# Designing a minibinder against 3-deoxy-D-manno-octulosonate 8-phosphate phosphatase

Target sequence: MKKLSWNKIKLLVLDFDGVMTDGFVYLNQDGVETVRCSRKDGLGIEFIQKIGIRVVVISREKNKVVEARCKKLKVPCFYGVANKKTLFESIVKKFKLSLHQTCYVGDDIIDIECVQIAGIGVVVGDAEPSVAKLSDYQTKRNGGDHAVREVCDCILLALKNKKSK

Starting binder: MSKKEIYEKLEDLVENSSGMSEEDVLEKLRELFGDFITEDQVEEVFTVKKAMGYPGGLSDDQFEFLAELIIDFINEN

Predicted starting complex, target first:
């Protein structure tokens, strides 16, 4: 079994729908969409940001809820994205990191390329099986049900153990 | 080129990009920034903008990302 280098992570990249949400939307007759987000994810993100780890969201969906959630979390929001892999690589280059220093969290086919190239490719517990097979780690928690908090805790634990050496 | 001028030029591009072809966007980037950054750098800005999606507006963070990329390229030259 491959040992994961959580302690090398400097950038966490998150899909939104199905990762930070459970993949459902509440839709009203005016076409307004509402989603449910985890407060525990929010706290996990805050914790890793405070220790200098960058967090960004890349979403294909152009939707005000993605922007609103990211604004609350103080996380850069890249929405309406046509090519996630190209954007992911440009973000890594801009931050002067290597892919080995990245963790990407996805849930479906659109995320496969990013999951495969990330230093740690993660899928949520309820991710599509074909994407899960290609990941380095699948969370025990489902999307929108604290999966991102689980990833944040993996990173935090690894850094805590690094400092004790 | 000042940081303010970079933001103003990029804002002009974004506001007018609705209805532009990809070729028009690339040519506009050349017009706005080609005297300050290399052609390879212009093409990289274009590639990043294209990855962010056409057509449609940018989030504030997407706009800032592009602006900072241009600023970094200018500082490299």
């Amino acid at each position: 079994m491959k040992k994961l280098s959580w302690n090398k992570i400097k950038l966490l990249v998150l899909d939104f729908d199905g990762v930070m949400t459970d993949g459902f939307v509440y839709l009203n007759q005016d076409g307004v969409e509402t989603v449910r987000c985890s407060r525990k994810d929010g706290l996990g993100i805050e914790f890793i940001q405070k220790i200098g780890i960058r967090v960004v969201v890349i979403s294909r969906e152009k939707n005000k809820v993605v922007e609103a959630r990211c604004k609350k979390l103080k996380v850069p929001c890249f929405y309406g994205v046509a090519n996630k892999k190209t954007l992911f690589e440009s973000i890594v280059k801009k931050f002067k990191l290597s892919l080995h220093q990245t963790c990407y969290v996805g849930d479906d086919i659109i995320d496969i390329e990013c999951v495969q190239i990330a230093g740690i490719g993660v899928v949520v517990g309820d991710a599509e099986p074909s994407v899960a097979k290609l990941s380095d780690y699948q969370t025990k928690r489902n999307g929108g049900d604290h999966a991102v908090r689980e990833v944040c805790d993996c990173i935090l634990l690894a850094l805590k153990n690094k400092k004790s050496k | 080129m000042s940081k303010k001028e970079i933001y103003e030029k990029l804002e002009d591009l974004v506001e007018n990009s609705s209805g532009m072809s990809e070729e028009d966007v690339l040519e506009k980037l050349r017009e706005l920034f080609g005297d300050f950054i290399t052609e390879d750098q212009v093409e990289e800005v274009f590639t990043v903008k294209k990855a962010m999606g056409y057509p449609g507006g940018l989030s504030d963070d997407q706009f800032e990302f592009l602006a900072e990329l241009i600023i970094d390229f200018i500082n490299e030259n």

All structures and binding outcomes here are computational predictions, and none has been measured.

## Candidate 1

What do Asp61→Met and Leu69→Lys do in the binder's fourth helix?

The pair is computed to be strongly unfavorable. Met61 still rests against target Pro76 but loses aspartate's hydrogen bond to the target's Cys77 backbone, a likely cost. Position 69 only grazes the target with either side chain.

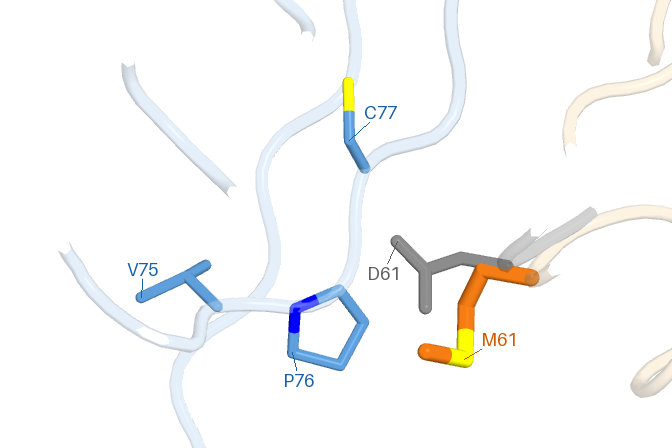
Asp61→Met beside target Pro76 and Cys77, with the old side chain gray, the new one orange and target residues blue. Dashes in these pictures mark polar contacts in a single prediction; the text goes by what most predictions agree on, which may be fewer bonds.

## Candidate 2

How does the binder fare with Val48→Phe, Ala51→Val, Ser59→Ala and Phe65→Gly?

This set is computed to be highly unfavorable, with no reliable binding pose. Glycine removes the ring that lay against target Phe78, Ile91 and Lys94, and alanine lacks the hydroxyl that bonded to the target's Cys77 backbone. Either loss could matter, as could added bulk at 48 and 51.

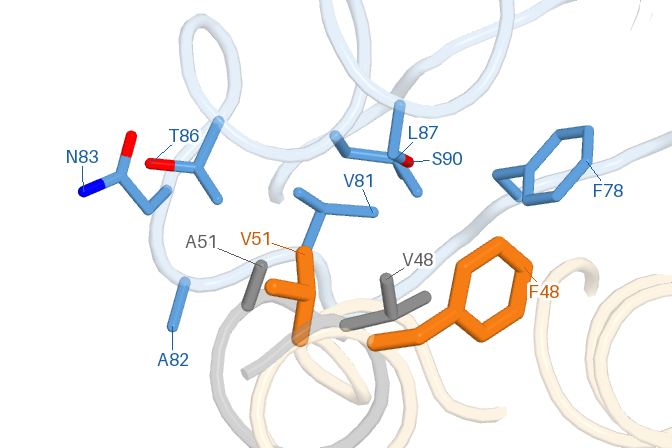
Ala51→Val and Val48→Phe, laid onto the earlier pose near target Thr86, Leu87 and Ser90.

## Candidate 3

What follows from Glu44→Tyr and Met52→Trp in the binder's third helix?

The result is computed to be very unfavorable. Tyr44 leans on target Lys93 but cannot replace glutamate's salt bridge. Trp52 keeps methionine's contacts with target Phe78 and Leu87, yet binder Ala51 loses Leu87, perhaps displaced by the larger ring.

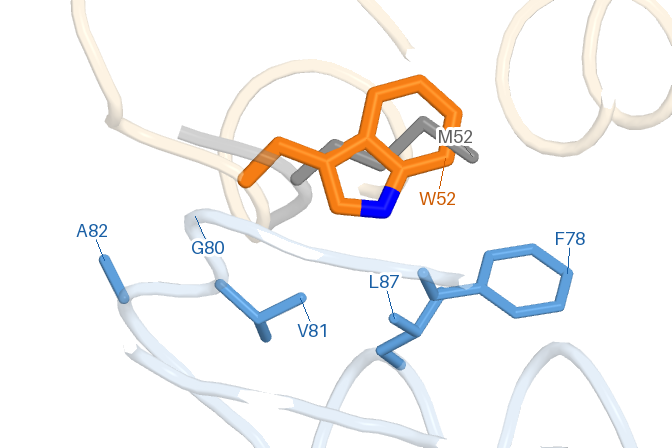
Met52→Trp near target Phe78 and Leu87.

## Candidate 4

What happens with Asp61→Glu and Asp72→Ser?

Together they are computed to be strongly unfavorable. Glu61 keeps the charge but loses the bond to the target's Cys77 backbone, suggesting that side-chain length matters. Ser72 also gives up a salt bridge with target Lys94.

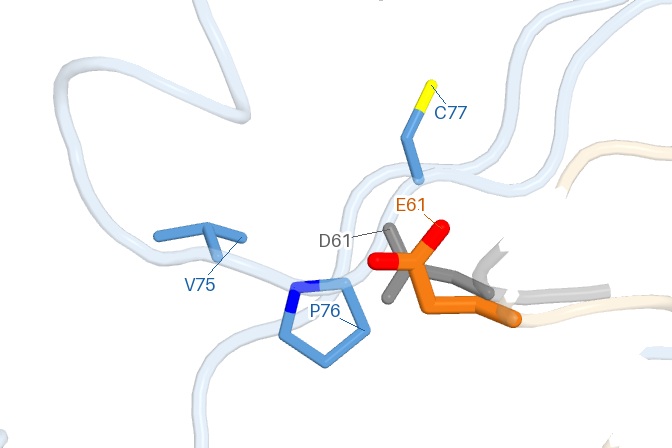
Asp61→Glu beside target Pro76 and Cys77.

## Candidate 5

Where do Leu58→Asn, Ser59→Pro, Asp61→Tyr and Gln62→Tyr lead, spanning the binder's loop and the start of its fourth helix?

They are computed to be deeply unfavorable. Asn58 bonds to the target's Cys77 backbone and Tyr61 reaches target Phe78. However, positions 59, 61 and 62 all lose their hydrogen bonds to that strand, which probably outweighs the gains.

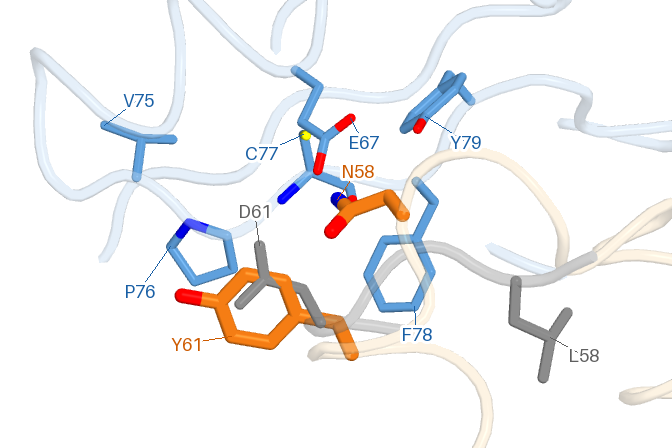
Asp61→Tyr and Leu58→Asn along target Pro76, Cys77, Phe78 and Tyr79.

## Candidate 6

What is the effect of Met52→Ile, Leu58→Phe, Ser59→Arg and Asp61→Pro?

The combination is computed to be highly unfavorable. Shorter, branched Ile52 loses methionine's close fit against target Phe78 and Leu87, while Arg59 and Pro61 make no bond to target Cys77. New contacts from binder Tyr54 apparently cannot compensate.

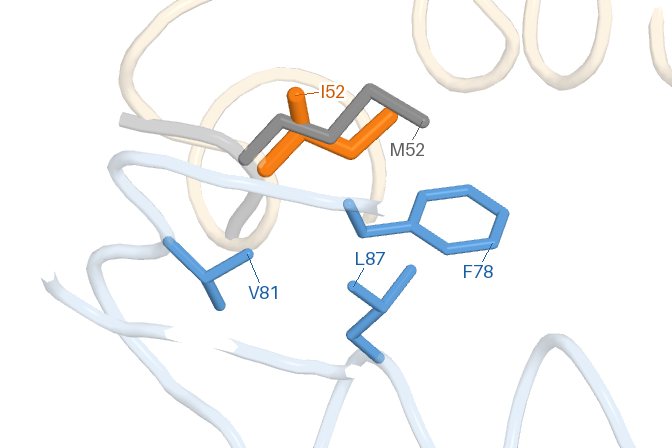
Met52→Ile near target Phe78, Val81 and Leu87.

## Candidate 7

How do Glu44→Val, Ala51→Asp, Gly57→His and Asp60→Met compare with the working design?

Despite new hydrogen bonds, they are computed to be strongly unfavorable. Asp51 bonds to target Thr86 and His57 to target Tyr79. But Val44 forfeits the salt bridge with target Lys93, and Asp51 puts a charge where alanine met the target's nonpolar Leu87, both plausible penalties.

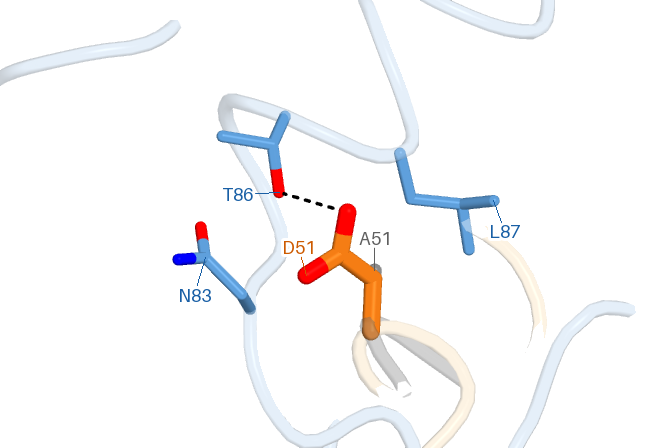
Ala51→Asp near target Asn83, Thr86 and Leu87.

## Candidate 8

What comes of Gln62→Asp and Glu68→Asp in the fourth helix?

The pair is computed to be very unfavorable, and its placement is uncertain. Gln62 lay against target Phe78 and bonded to the Tyr79 backbone, while Glu68 paired with target Lys94. Aspartate may be too short for either role.

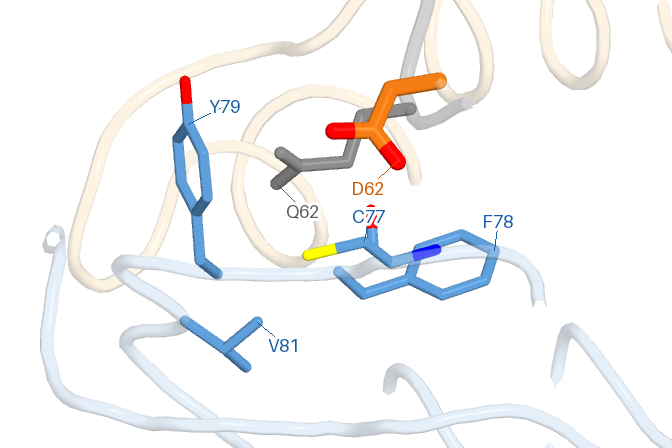
Gln62→Asp, laid onto the earlier pose beside target Phe78 and Tyr79.

## Candidate 9

What do Thr47→Lys, Val48→His, Gly53→Ala and Leu58→Tyr do at the interface's margins?

They are computed to be severely unfavorable, leaving no dependable pose. The original residues only brush the target, so lost contacts explain little. Every replacement is larger, making crowding a possibility.

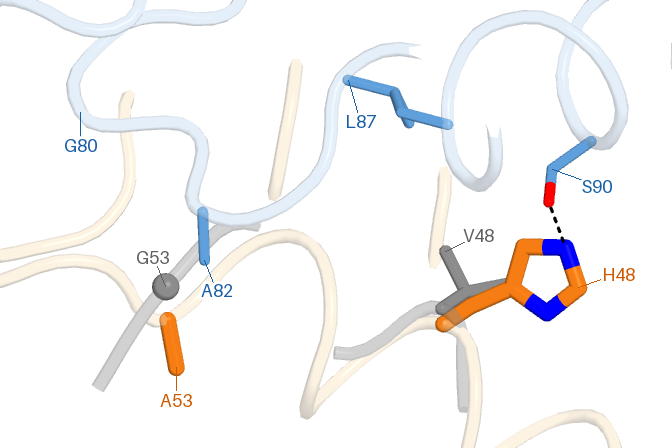
Val48→His and Gly53→Ala near target Gly80, Ala82, Leu87 and Ser90.

## Candidate 10

How does the binder respond to Ala51→Arg and Leu58→Phe?

This candidate is computed to be highly unfavorable and cannot be placed with confidence. Ala51 sat close enough to form backbone hydrogen bonds with target Ala82 and Asn83. A long, charged arginine may not fit there, though Phe58 could also contribute.

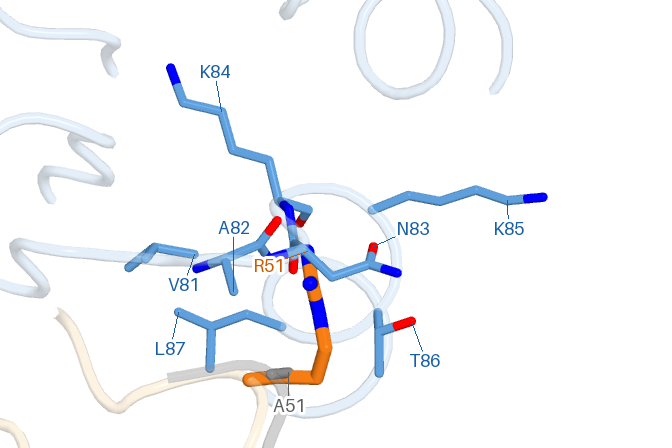
Ala51→Arg, laid onto the earlier pose among target Ala82, Asn83, Thr86 and Leu87.

## Candidate 11

What results from Glu68→Pro and Leu69→Tyr?

These mutations are computed to be strongly unfavorable, with no trustworthy pose. Proline removes the charge that paired with target Lys94 and probably distorts the binder's fourth helix. Tyrosine adds bulk where leucine only skimmed that lysine.

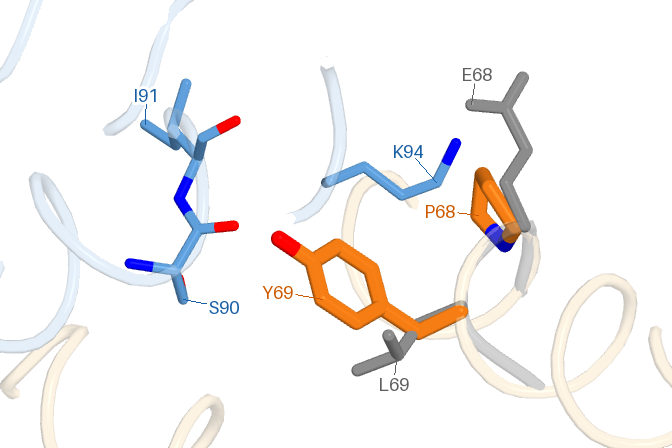
Leu69→Tyr and Glu68→Pro, laid onto the earlier pose near target Ser90, Ile91 and Lys94.

## Candidate 12

What happens with Ser21→Thr, Ser59→Asn, Gln62→Met and Glu64→Thr?

The set is computed to be favorable and becomes the working design. Asn59 preserves serine's bond to the target's Cys77 backbone. Met62 gives up a hydrogen bond but lies against both target Phe78 and Tyr79, a suitable setting for a flexible, nonpolar chain.

Thr21 and Thr64 make no lasting target contact. Binder Asp60 no longer sits near the like-charged target Glu67, though that also happens in unfavorable candidates. No mutation can be credited alone.

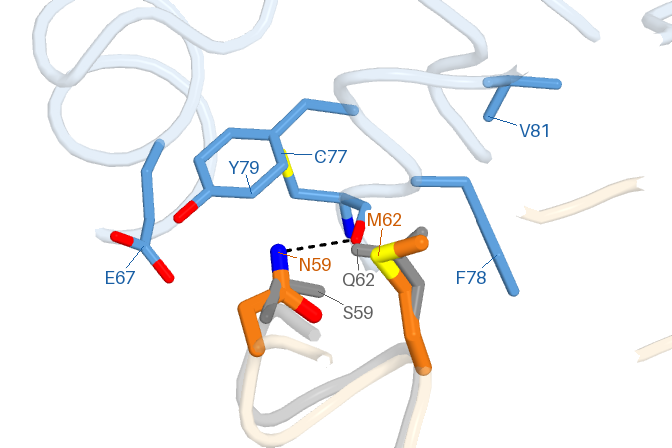
Gln62→Met and Ser59→Asn near target Glu67, Cys77, Phe78 and Tyr79.

## Candidate 13

What do the loop mutations Gly53→Asn and Gly56→Ala do to this working design?

They are computed to be unfavorable. Asn53 only grazes target Ala82, Ala56 stays clear, and binder Tyr54 gains contacts with target Gly80 and Ala82. The contacts do not explain the decline; the loop may need glycine's flexibility.

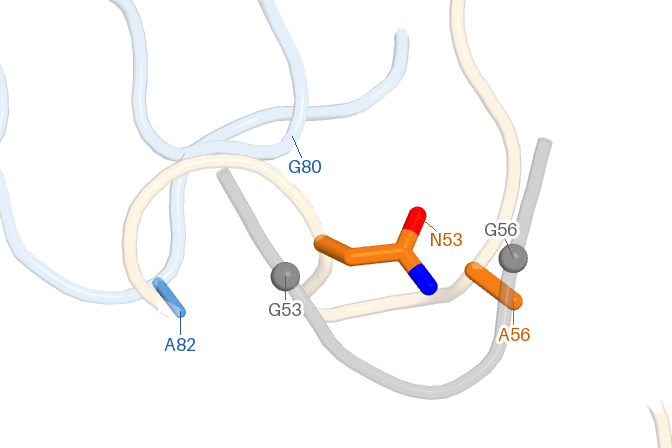
Gly53→Asn and Gly56→Ala near target Gly80 and Ala82.

## Candidate 14

How do Ala51→Gly and Phe65→Met fare?

This pair is computed to be very unfavorable. Gly51 keeps its backbone bonds but lacks the methyl group that met target Thr86 and Leu87. Met65 retains phenylalanine's partners, perhaps fitting them less snugly, and binder Met62 loses target Tyr79.

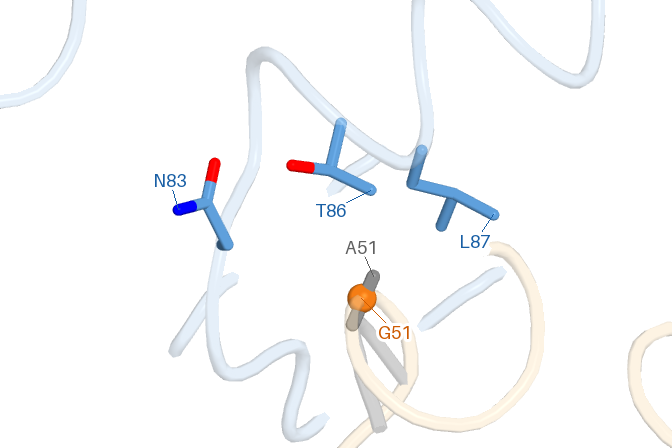
Ala51→Gly near target Asn83, Thr86 and Leu87.

## Candidate 15

What is the effect of Lys49→Met and Phe65→Tyr?

The pair is computed to be favorable, and both are carried forward. Tyr65 keeps the ring against target Phe78, Ile91 and Lys94, adding hydrogen bonds to target Ser90 and the backbone of Ser90 and Ile91. Binder Gly57 also gains a bond to target Lys62. Met49 makes no steady target contact, so tyrosine's hydroxyl is the likelier cause, although it is not tested alone.

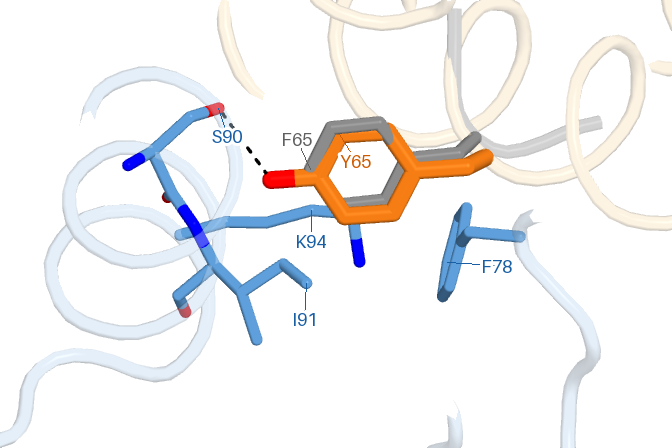
Phe65→Tyr among target Phe78, Ser90, Ile91 and Lys94.

## Candidate 16

Where do Glu44→Asn, Lys50→Arg, Asn59→Ser and Asp61→Glu take the working design?

The outcome is computed to be strongly unfavorable. Asn44 loses the salt bridge with target Lys93. Asn59 had been bonding to target Glu67 as well as Cys77; Ser59 holds neither, and Glu61 also misses Cys77. Serine made the Cys77 bond in the starting binder, so its grip seems to depend on its neighbors.

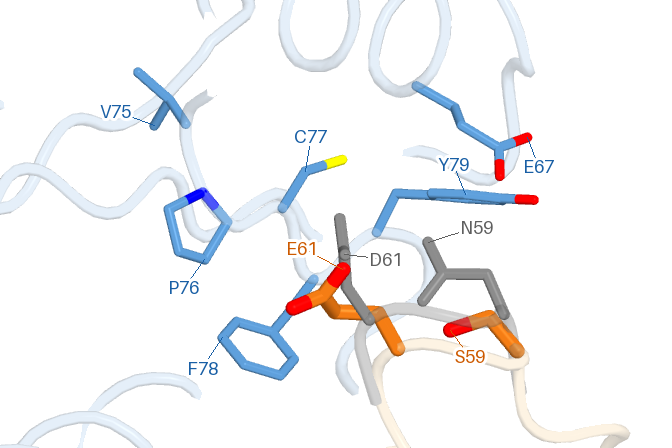
Asp61→Glu and Asn59→Ser near target Glu67, Pro76, Cys77 and Tyr79.

## Candidate 17

What follows from Ala51→Val and Gly53→Ile?

These are computed to be highly unfavorable. Val51 loses the backbone bond to target Asn83, Ile53 makes no lasting contact, and binder Met52 slips off target Leu87. Branched side chains may hinder this segment's close approach.

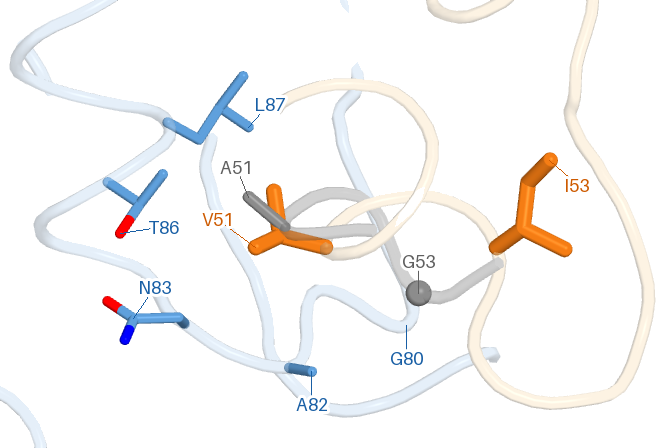
Ala51→Val and Gly53→Ile near target Ala82, Asn83, Thr86 and Leu87.

## Candidate 18

What do Glu44→Asp, Gly53→Lys, Asp61→Gly and Glu76→Phe do together?

They are computed to be severely unfavorable. Asp44 still pairs with target Lys93, and Lys53 meets target Ala82. The likelier costs are Gly61 losing its hold on target Pro76 and Cys77, and Phe76 abandoning the working design's salt bridge with target Lys96.

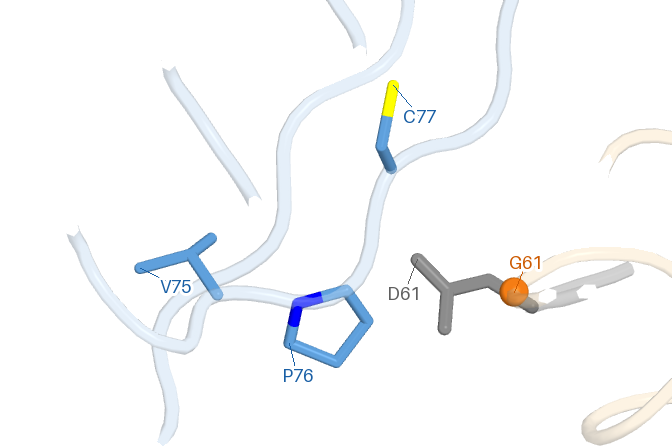
Asp61→Gly beside target Pro76 and Cys77.

## What the target wants from a binder

The best design is candidate 15. It carries Ser21→Thr, Lys49→Met, Ser59→Asn, Gln62→Met, Glu64→Thr and Phe65→Tyr, and is computed to be favorable relative to the start, with a confidently modelled interface.

Final binder: MSKKEIYEKLEDLVENSSGMTEEDVLEKLRELFGDFITEDQVEEVFTVMKAMGYPGGLNDDMFTYLAELIIDFINEN

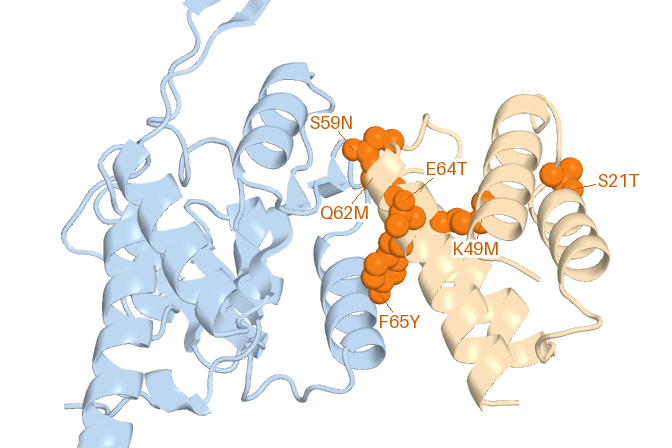
The whole final complex, with the target pale blue, the binder pale orange and side chains that differ from the start as orange spheres.

The predictions favor a nonpolar center around target Phe78, supplied by binder Met52, Met62 and Tyr65, with the tyrosine also hydrogen bonding to the target's helix at Ser90 and Ile91. They favor short polar side chains, Asn59 and Asp61, against the target's Cys77 backbone, and a small Ala51 whose backbone can reach target Ala82 and Asn83. At the rim, acidic Glu44, Glu68 and Glu76 meet target Lys93, Lys94 and Lys96.

They argue against replacing binder Asp61 or Ala51, substituting the loop glycines, removing those acidic partners or putting proline in the fourth helix. Because every candidate combines mutations, each preference remains an inference.